Q: The target is the putative primary metabolism protein HVA1, from Cryptococcaceae, and the binder is an antibody Fv.

Target sequence: MSVQDKQGQNINVGDTVYTPYRGGKHEGQVADIVTTKEEAAEKGVKNPPKVLFTDQNNKDVAHNPGTLTDLDKQK

Starting design: VH: EVQLVESGGGLVRPGRSLRLSCTVSGFTSSNLSISWVRQAPGKGLEWISFIKNLGGRETKEYAASVKGRFTISRDDSKNIAYLQMNSLKTEDTAVYYCTRLIFDGSEDHNSYTMDVWGQGTTVTVSS VL: DIQMTQSPSSLSASVGDRVTITCRTSQDVYDNLAWYQQKPGKAPKLLIFDTSSLETGVPSRFSGSGSGTVFTLTISSLQPEDFAAYYCQQSYSDSYTFGQGTRLEIK

Folding the sequences together gives this model.
């Protein structure tokens, strides 16, 4: 169930995560983490592992864990 | 083996109401995301509404042509989605499809697509 | 709403032909564009999502390309089962609009 951000830090539900995206960013609180094909199918998401969150513009996003920076795990 | 089956279509007079149902089988999830798409006779596809749910966060949207008249909802315990259609007009005559919205995300892609479709239910609004 | 315009509206082609269908959008949808196939009397079927990704089970003769406001669906060698209607659809905005469709008929 545990997945790591680009710096090797464990990502938890509720953490604030960030990544650059399309010349801007996706940033928001982790709503769910899917790591198996069964979990992905249940959540309607392709290709685990994925970290699911709602970005700063209220859009649904999913990103591979290793592309994210967990802002709650810095410092 | 995910299947969607629509029901509740029929013949109604203008100004009346109908409720369509979309029953999901084969695989069930409490976070089901569903869209309704209609097709008037001899015409193309028209997106009508969706209900998306990600981690308990529900979002509903409607096409301008039906906003204020149609309401999408779902009953997670039964894996059923509904489309309540009020104040029906003759231009609402169509085959109504329900579809599953599946989310595909990557570094470059984050979108919903309609990967499973029901067979459709016919609504005819005629005086 | 984002307007979606397909061209041509219809075309006739022979088995073995290479066919290209174009979808133009009224504003940038980035890569959030899908293509669907619909045979008479049947529900639509997803072919391509995110501009160029093939859905599972879709033959490799189908391909998609484009970005921004101009997108294409290509069938490299037309087969008898490919005669159908084709629709593009954007999912960038909160209104998942479809193109008007392209009818592909056997010559």
């Amino acid at each position: 169930m545990s997945v790591q951000d680009k710096q090797g830090q464990n990502i938890n539900v509720g953490d604030t995560v960030y990544t650059p995206y399309r010349g801007g960013k996706h940033e928001g609180q982790v709503a769910d983490i899917v790591t198996t094909k069964e979990e992905a199918a249940e959540k309607g998401v392709k290709n685990p592992p994925k970290v699911l969150f709602t970005d700063q513009n209220n859009k649904d996003v999913a990103h591979n864990p290793g592309t994210l920076t967990d802002l709650d795990k810095q410092k | 083996e995910v299947q969607l089956v629509e029901s509740g279509g029929g013949l109604v007079r203008p100004g009346r109401s109908l409720r369509l149902s979309c029953t999901v089988s084969g695989f069930t999830s409490s976070n089901l995301s569903i869209s309704w798409v209609r097709q008037a006779p001899g015409k193309g596809l028209e997106w009508i509404s969706f209900i998306k749910n990600l981690g308990g966060r529900e979002t509903k949207e409607y096409a301008a042509s039906v906003k204020g008249r149609f309401t999408i909802s779902r009953d997670d315990s039964k894996n059923i989605a509904y489309l309540q259609m009020n104040s029906l007009k003759t231009e609402d005559t169509a085959v109504y499809y329900c579809t599953r919205l599946i989310f595909d995300g990557s570094e470059d892609h984050n979108s919903y697509t309609m990967d499973v479709w029901g067979q459709g239910t016919t609504v005819t609004v005629s005086s | 709403d984002i307007q979606m315009t397909q061209s041509p509206s219809s075309l006739s082609a022979s088995v073995g032909d290479r066919v290209t269908i174009t979808c133009r959008t009224s504003q940038d949808v980035y890569d959030n564009l899908a293509w669907y196939q619909q045979k008479p009397g049947k529900a639509p079927k997803l072919l391509i999502f995110d501009t160029s990704s093939l859905e599972t089970g879709v033959p490799s003769r189908f391909s998609g390309s484009g970005s921004g406001t101009v997108f294409t669906l290509t069938i490299s060698s037309l087969q008898p089962e490919d005669f159908a209607a084709y629709y593009c659809q954007q999912s960038y905005s909160d209104s998942y609009t479809f193109g008007q469709g392209t009818r592909l008929e056997i010559k």

Where do they meet?

A: The site includes a helical turn at target A41 to K43, the following loop from G44 to N47, and strand residues K50, L52, T54 and N58 to H63. Target Y21, R22, H26, N64 and T67 complete it. HC and LC mark the binder's heavy and light chains, each numbered sequentially. All structures and effects on binding here are computed predictions, not laboratory measurements.

Q: What does Y to S at LC position 30, in CDR-L1, do?

A: The mutant ranks level with the start, which remains the working design. LC Y30 rests against target R22. The serine version cannot be placed reliably, so what replaces that contact is unclear.

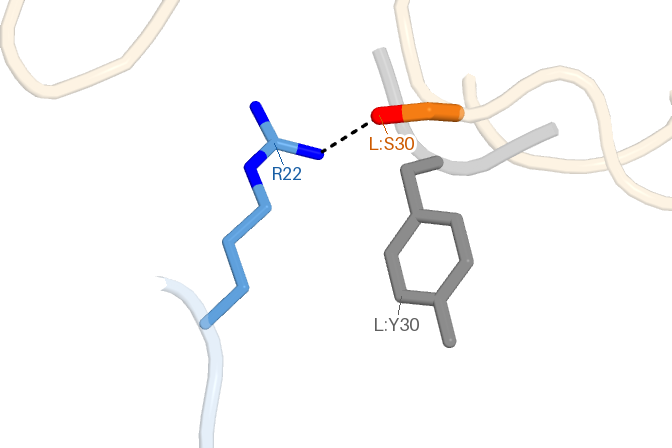
Y to S at LC position 30 beside target R22, with the old side chain gray, the new one orange and target residues blue. The close-ups each come from a single predicted structure, whose polar contacts are dashed; the description keeps to bonds found in a majority of the models.

Q: And L to I at HC position 54, in CDR-H2?

A: That is a predicted loss, and leucine stays. HC L54 lies against target L52 and D60. Isoleucine branches closer to the backbone and may fit less well, but the mutant's pose is too uncertain to tell.

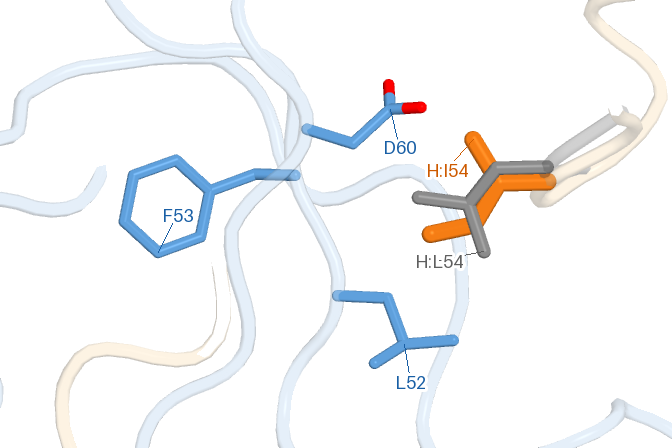
L to I at HC position 54, with target L52, F53 and D60.

Q: What about F to Y at LC position 49, in the framework?

A: It ranks higher and becomes the working design. Phenylalanine only grazes target K46, whereas tyrosine settles against it. Nearby, HC D104 gains a hydrogen bond to target N47 and a salt bridge to K50, although LC Y92 loses its bond to target K59. The added hydroxyl plausibly suits this polar edge of the site.

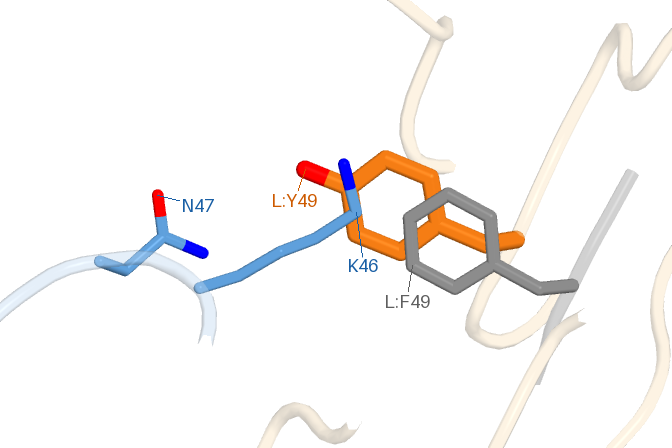
F to Y at LC position 49, with target K46 and N47.

Q: How does L to F at HC position 54 fare?

A: The ranking is essentially unchanged, so leucine is retained. The ring keeps the contacts with target L52 and D60 and also reaches V61. HC K52 and R57 gain salt bridges to target D60, while HC D104 loses its bridge to target K50. These shifts may offset each other.

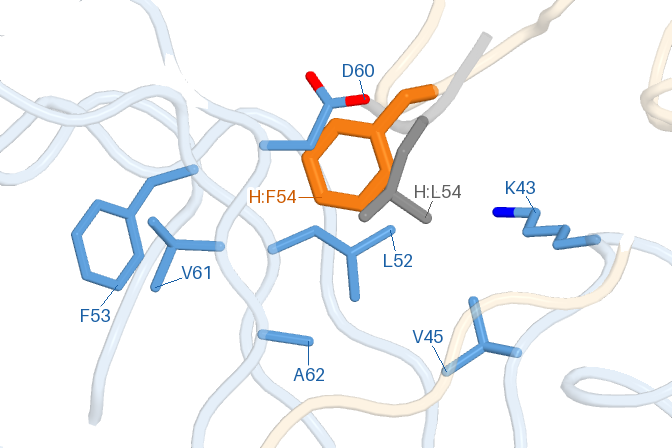
L to F at HC position 54, with target residues including L52, D60 and V61.

Q: Next, F to K at HC position 103, in CDR-H3?

A: A large predicted loss, and it is dropped. HC F103 forms backbone hydrogen bonds with target G44 and K46 and lays its ring against V61 and A62. No dependable pose emerges for lysine, but a charge is probably costly against those nonpolar residues.

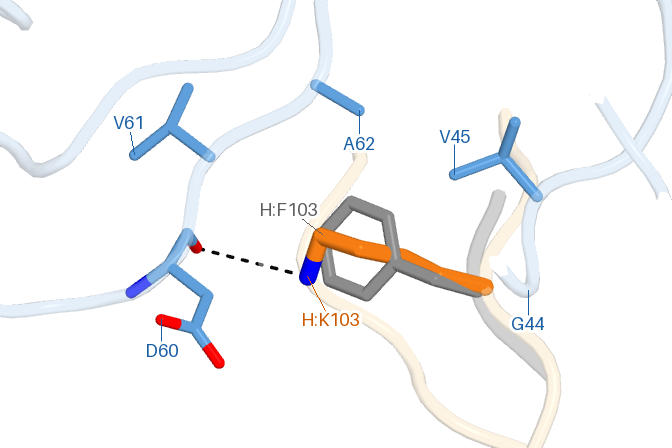
F to K at HC position 103, with target G44, V45, D60, V61 and A62.

Q: What does L to I at HC position 54 do with LC Y49 present?

A: It again ranks lower and is set aside. Where leucine sits firmly against target L52 and D60, isoleucine merely brushes them and K43 to V45. A new salt bridge from HC R57 to target D60 does not compensate. Since phenylalanine is tolerated, the trouble seems to be branching near the backbone rather than bulk.

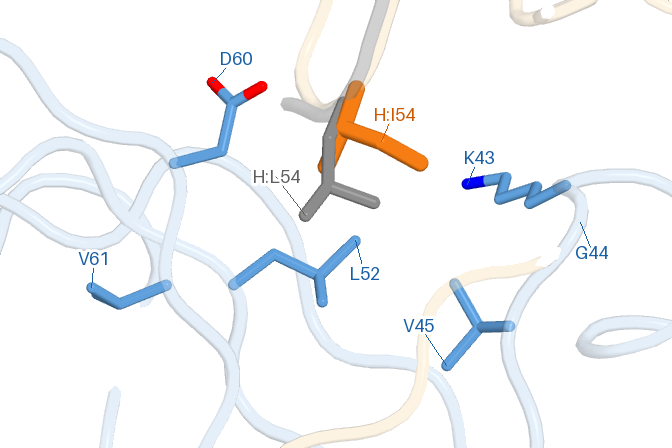
L to I at HC position 54, with target K43 to V45, L52, D60 and V61.

Q: And F to L at HC position 103?

A: This mutant ranks far higher and is the new working design. Leucine preserves the backbone bonds to target G44 and K46 and the contacts with V61 and A62, and adds contact with D60. HC G105 now bonds to the target A62 backbone, and HC R57 engages target T54 and D60, though HC D108 lets go of target R22. A smaller nonpolar side chain may let the loop seat more closely.

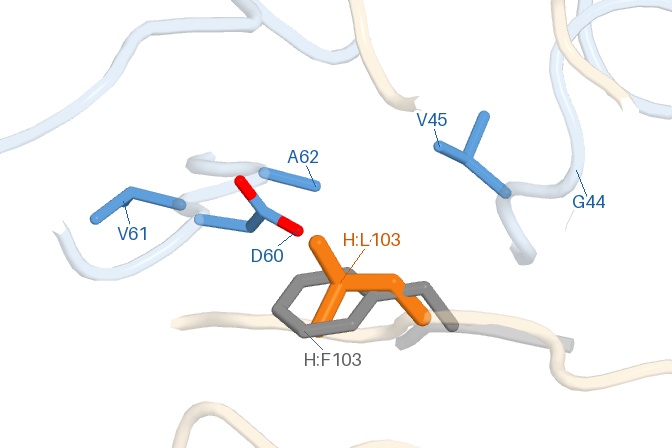
F to L at HC position 103, with target G44, V45, D60, V61 and A62.

Q: What follows from S to G at HC position 106, in the same loop?

A: Neither a predicted gain nor a loss, so serine stays. It only skims target Y21 and A62 to N64, while glycine makes a backbone hydrogen bond to H63. HC D108 regains target R22, but HC F27 leaves target A41 and E42. The serine side chain appears to contribute little.

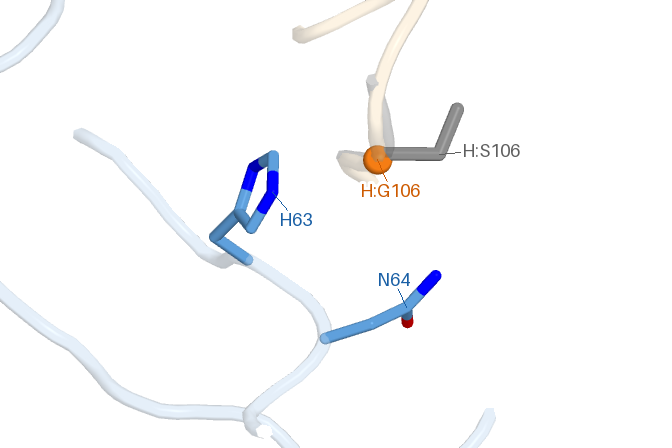
S to G at HC position 106, with target H63 and N64.

Q: How about R to D at HC position 57, in CDR-H2?

A: The mutant ranks far lower and is not kept. Arginine hydrogen-bonds to target T54 and the N58 backbone and forms a salt bridge with D60. Aspartate is left with a faint touch on N58. It is probably too short for those bonds, and its charge would repel target D60.

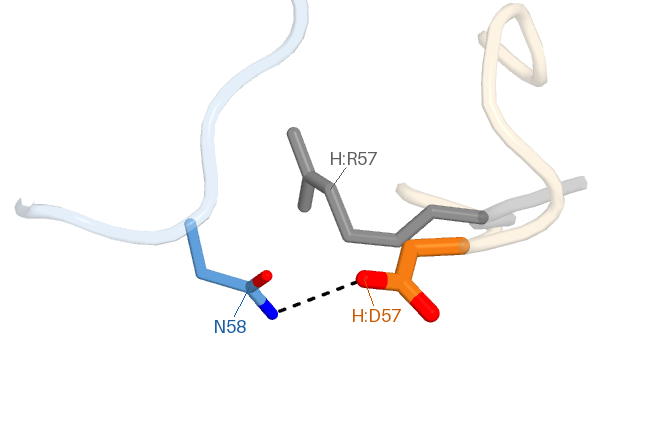
R to D at HC position 57 near target N58, with the old binder superimposed on the new pose.

Q: And N to Q at HC position 31, in CDR-H1?

A: The two rank about equally, and asparagine remains. It sits at the fringe of target E42 and K43. The longer glutamine makes fuller contact with K43, but this brings no evident benefit.

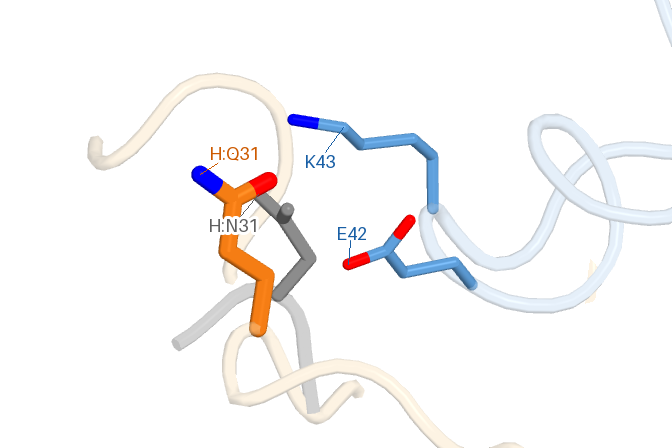
N to Q at HC position 31, with target E42 and K43.

Q: What happens with N to Y at HC position 110, in CDR-H3?

A: The predicted loss is large, so asparagine is kept. It nestles against target Y21 and V61, bonding to Y21 through its backbone and to the backbone of target D60 and A62 through its amide. The tyrosine mutant's placement is uncertain, but a bulky ring is unlikely to reproduce that compact network.

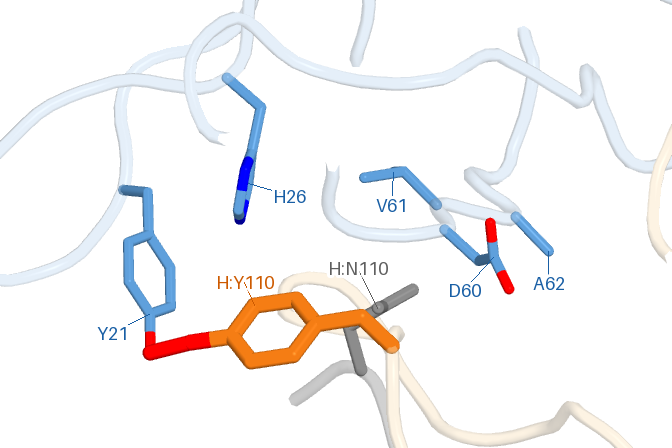
N to Y at HC position 110, with target Y21, H26 and D60 to A62.

Q: What about N to D at LC position 32, in CDR-L1?

A: A predicted gain, and the substitution joins the working design. The hydrogen bond to target R22 becomes a salt bridge. HC D108 also recovers its backbone bond to that arginine, while HC R57 loses its bond to target T54. Aspartate keeps nearly the same shape and adds a complementary charge, the likely source of the gain.

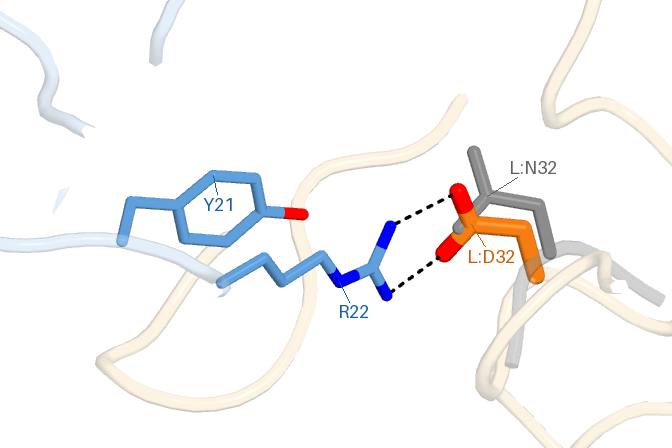
N to D at LC position 32, with target Y21 and R22.

Q: And L to G at HC position 103?

A: It ranks much lower, and leucine stays. The backbone bonds to target G44 and K46 survive, but the contacts with D60, V61 and A62 vanish. HC D104 and G105 also lose their hold on target K50. The side chain seems to both fill space and brace the loop.

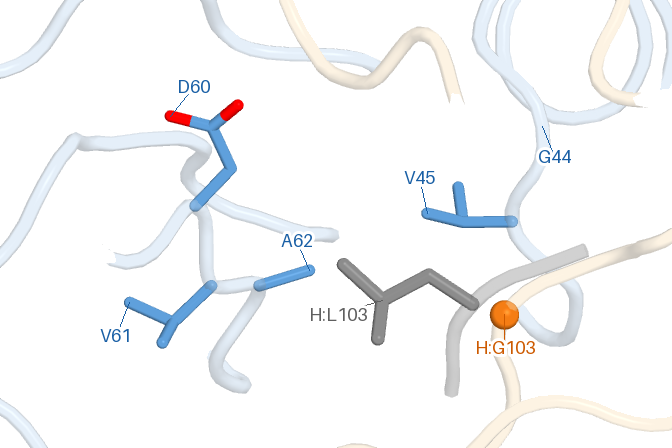
L to G at HC position 103, with target G44, V45, D60, V61 and A62.

Q: What does D to T at HC position 104, the next residue, do?

A: It brings a large predicted loss and is discarded. Aspartate lies against target K46, hydrogen-bonds to N47 and pairs with K50. Threonine has only glancing contact with the lysines, and HC Y112 loses its bond to target D60. A negative charge appears important in this positive patch.

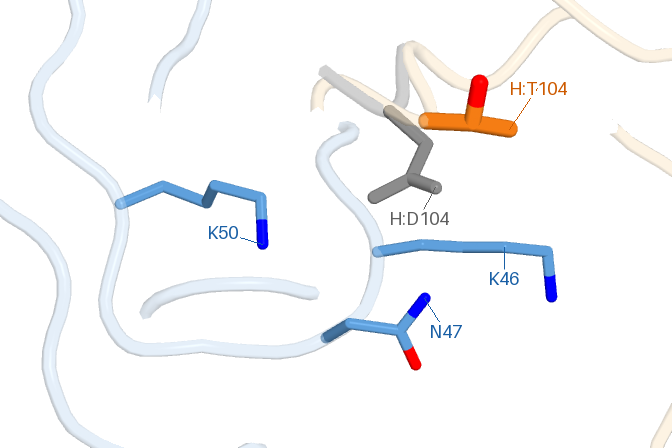
D to T at HC position 104, with target K46, N47 and K50.

Q: How does Y to F at LC position 30 compare?

A: The ranking holds steady, and tyrosine is retained. Either ring rests against target R22, so the hydroxyl looks dispensable. Serine also ranks level in the earlier background, which suggests a tolerant position.

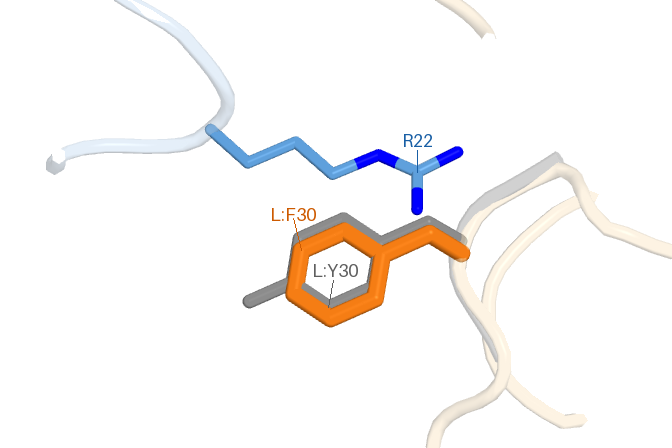
Y to F at LC position 30, with target R22.

Q: And L to E at HC position 103?

A: The mutant ranks far below the working design, which is unchanged. Glutamate keeps the backbone bonds to target G44 and K46 and the contact with A62, but loses D60 and V61. HC D104 also slips from target K46 and N47. A carboxylate is probably unwelcome beside these nonpolar residues and the acidic target D60.

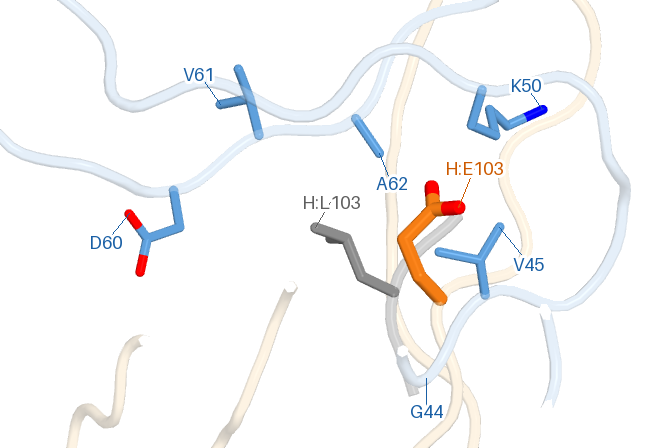
L to E at HC position 103, with target G44, V45, K50 and D60 to A62.

Q: What about Y to F at HC position 112, in CDR-H3?

A: That ranks lower, so tyrosine stays. It touches target D60 and hydrogen-bonds to it, whereas phenylalanine has no consistent contact with the target. HC L103 and N110 lose their links to target D60 too. Here the hydroxyl seems to anchor the ring and steady its neighbors.

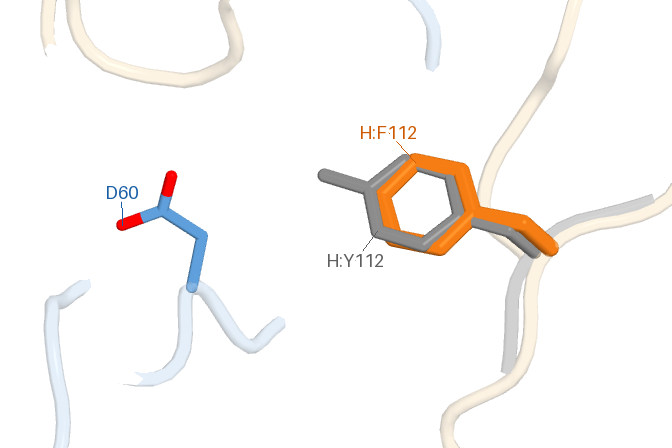
Y to F at HC position 112, with target D60.

Q: And N to F at HC position 110?

A: The result is a large predicted loss, and it is not adopted. The ring touches target Y21, H26, V61 and H63, but asparagine's hydrogen bonds are gone, as is the bond from HC G105 to target A62. With tyrosine also ranking far lower, broader contact appears to be a poor substitute for a small amide that bonds to the strand.

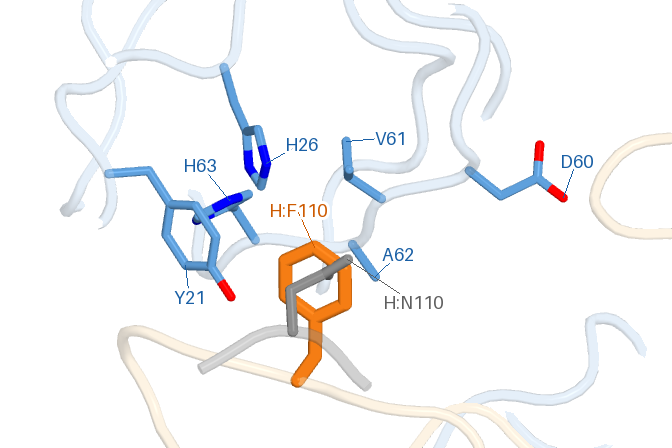
N to F at HC position 110, with target Y21, H26 and D60 to H63.

Q: Which design ranks highest overall?

A: The one combining F to Y at LC position 49, F to L at HC position 103 and N to D at LC position 32. It ranks far higher than the start, and its interface is predicted with confidence.

Final design: VH: EVQLVESGGGLVRPGRSLRLSCTVSGFTSSNLSISWVRQAPGKGLEWISFIKNLGGRETKEYAASVKGRFTISRDDSKNIAYLQMNSLKTEDTAVYYCTRLILDGSEDHNSYTMDVWGQGTTVTVSS VL: DIQMTQSPSSLSASVGDRVTITCRTSQDVYDDLAWYQQKPGKAPKLLIYDTSSLETGVPSRFSGSGSGTVFTLTISSLQPEDFAAYYCQQSYSDSYTFGQGTRLEIK

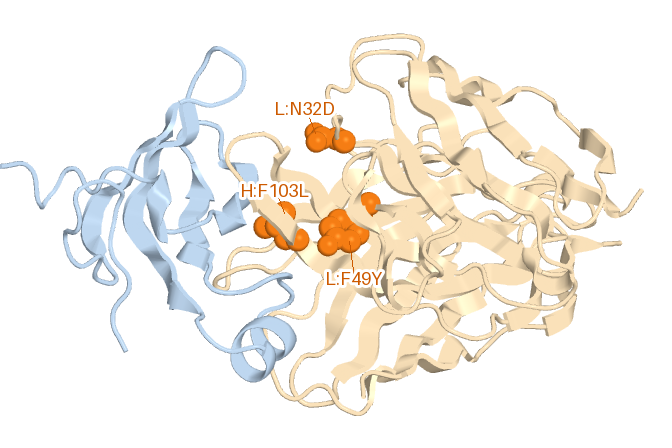
The whole final complex, with the target pale blue, the binder pale orange and side chains that differ from the start as orange spheres.

Q: What does this target want from a binder?

A: The predictions favor a CDR-H3 that bonds to the target backbone at G44, K46 and A62. They favor leucine at HC 103 against target V61 and A62, aspartate at HC 104 by target K46 and K50, asparagine at HC 110 along the strand, and tyrosine at HC 112 for its hydroxyl.

Around that core, they favor complementary charges: arginine at HC 57 facing target D60, and aspartate at LC 32 facing target R22. Tyrosine suits LC 49, and leucine or phenylalanine suits HC 54. LC 30, HC 31 and HC 106 tolerate the substitutions tried.

The changes to avoid, by these predictions, are a charge or glycine at HC 103, an aromatic ring at HC 110, isoleucine at HC 54, an acid at HC 57, and loss of the HC 104 carboxylate or the HC 112 hydroxyl.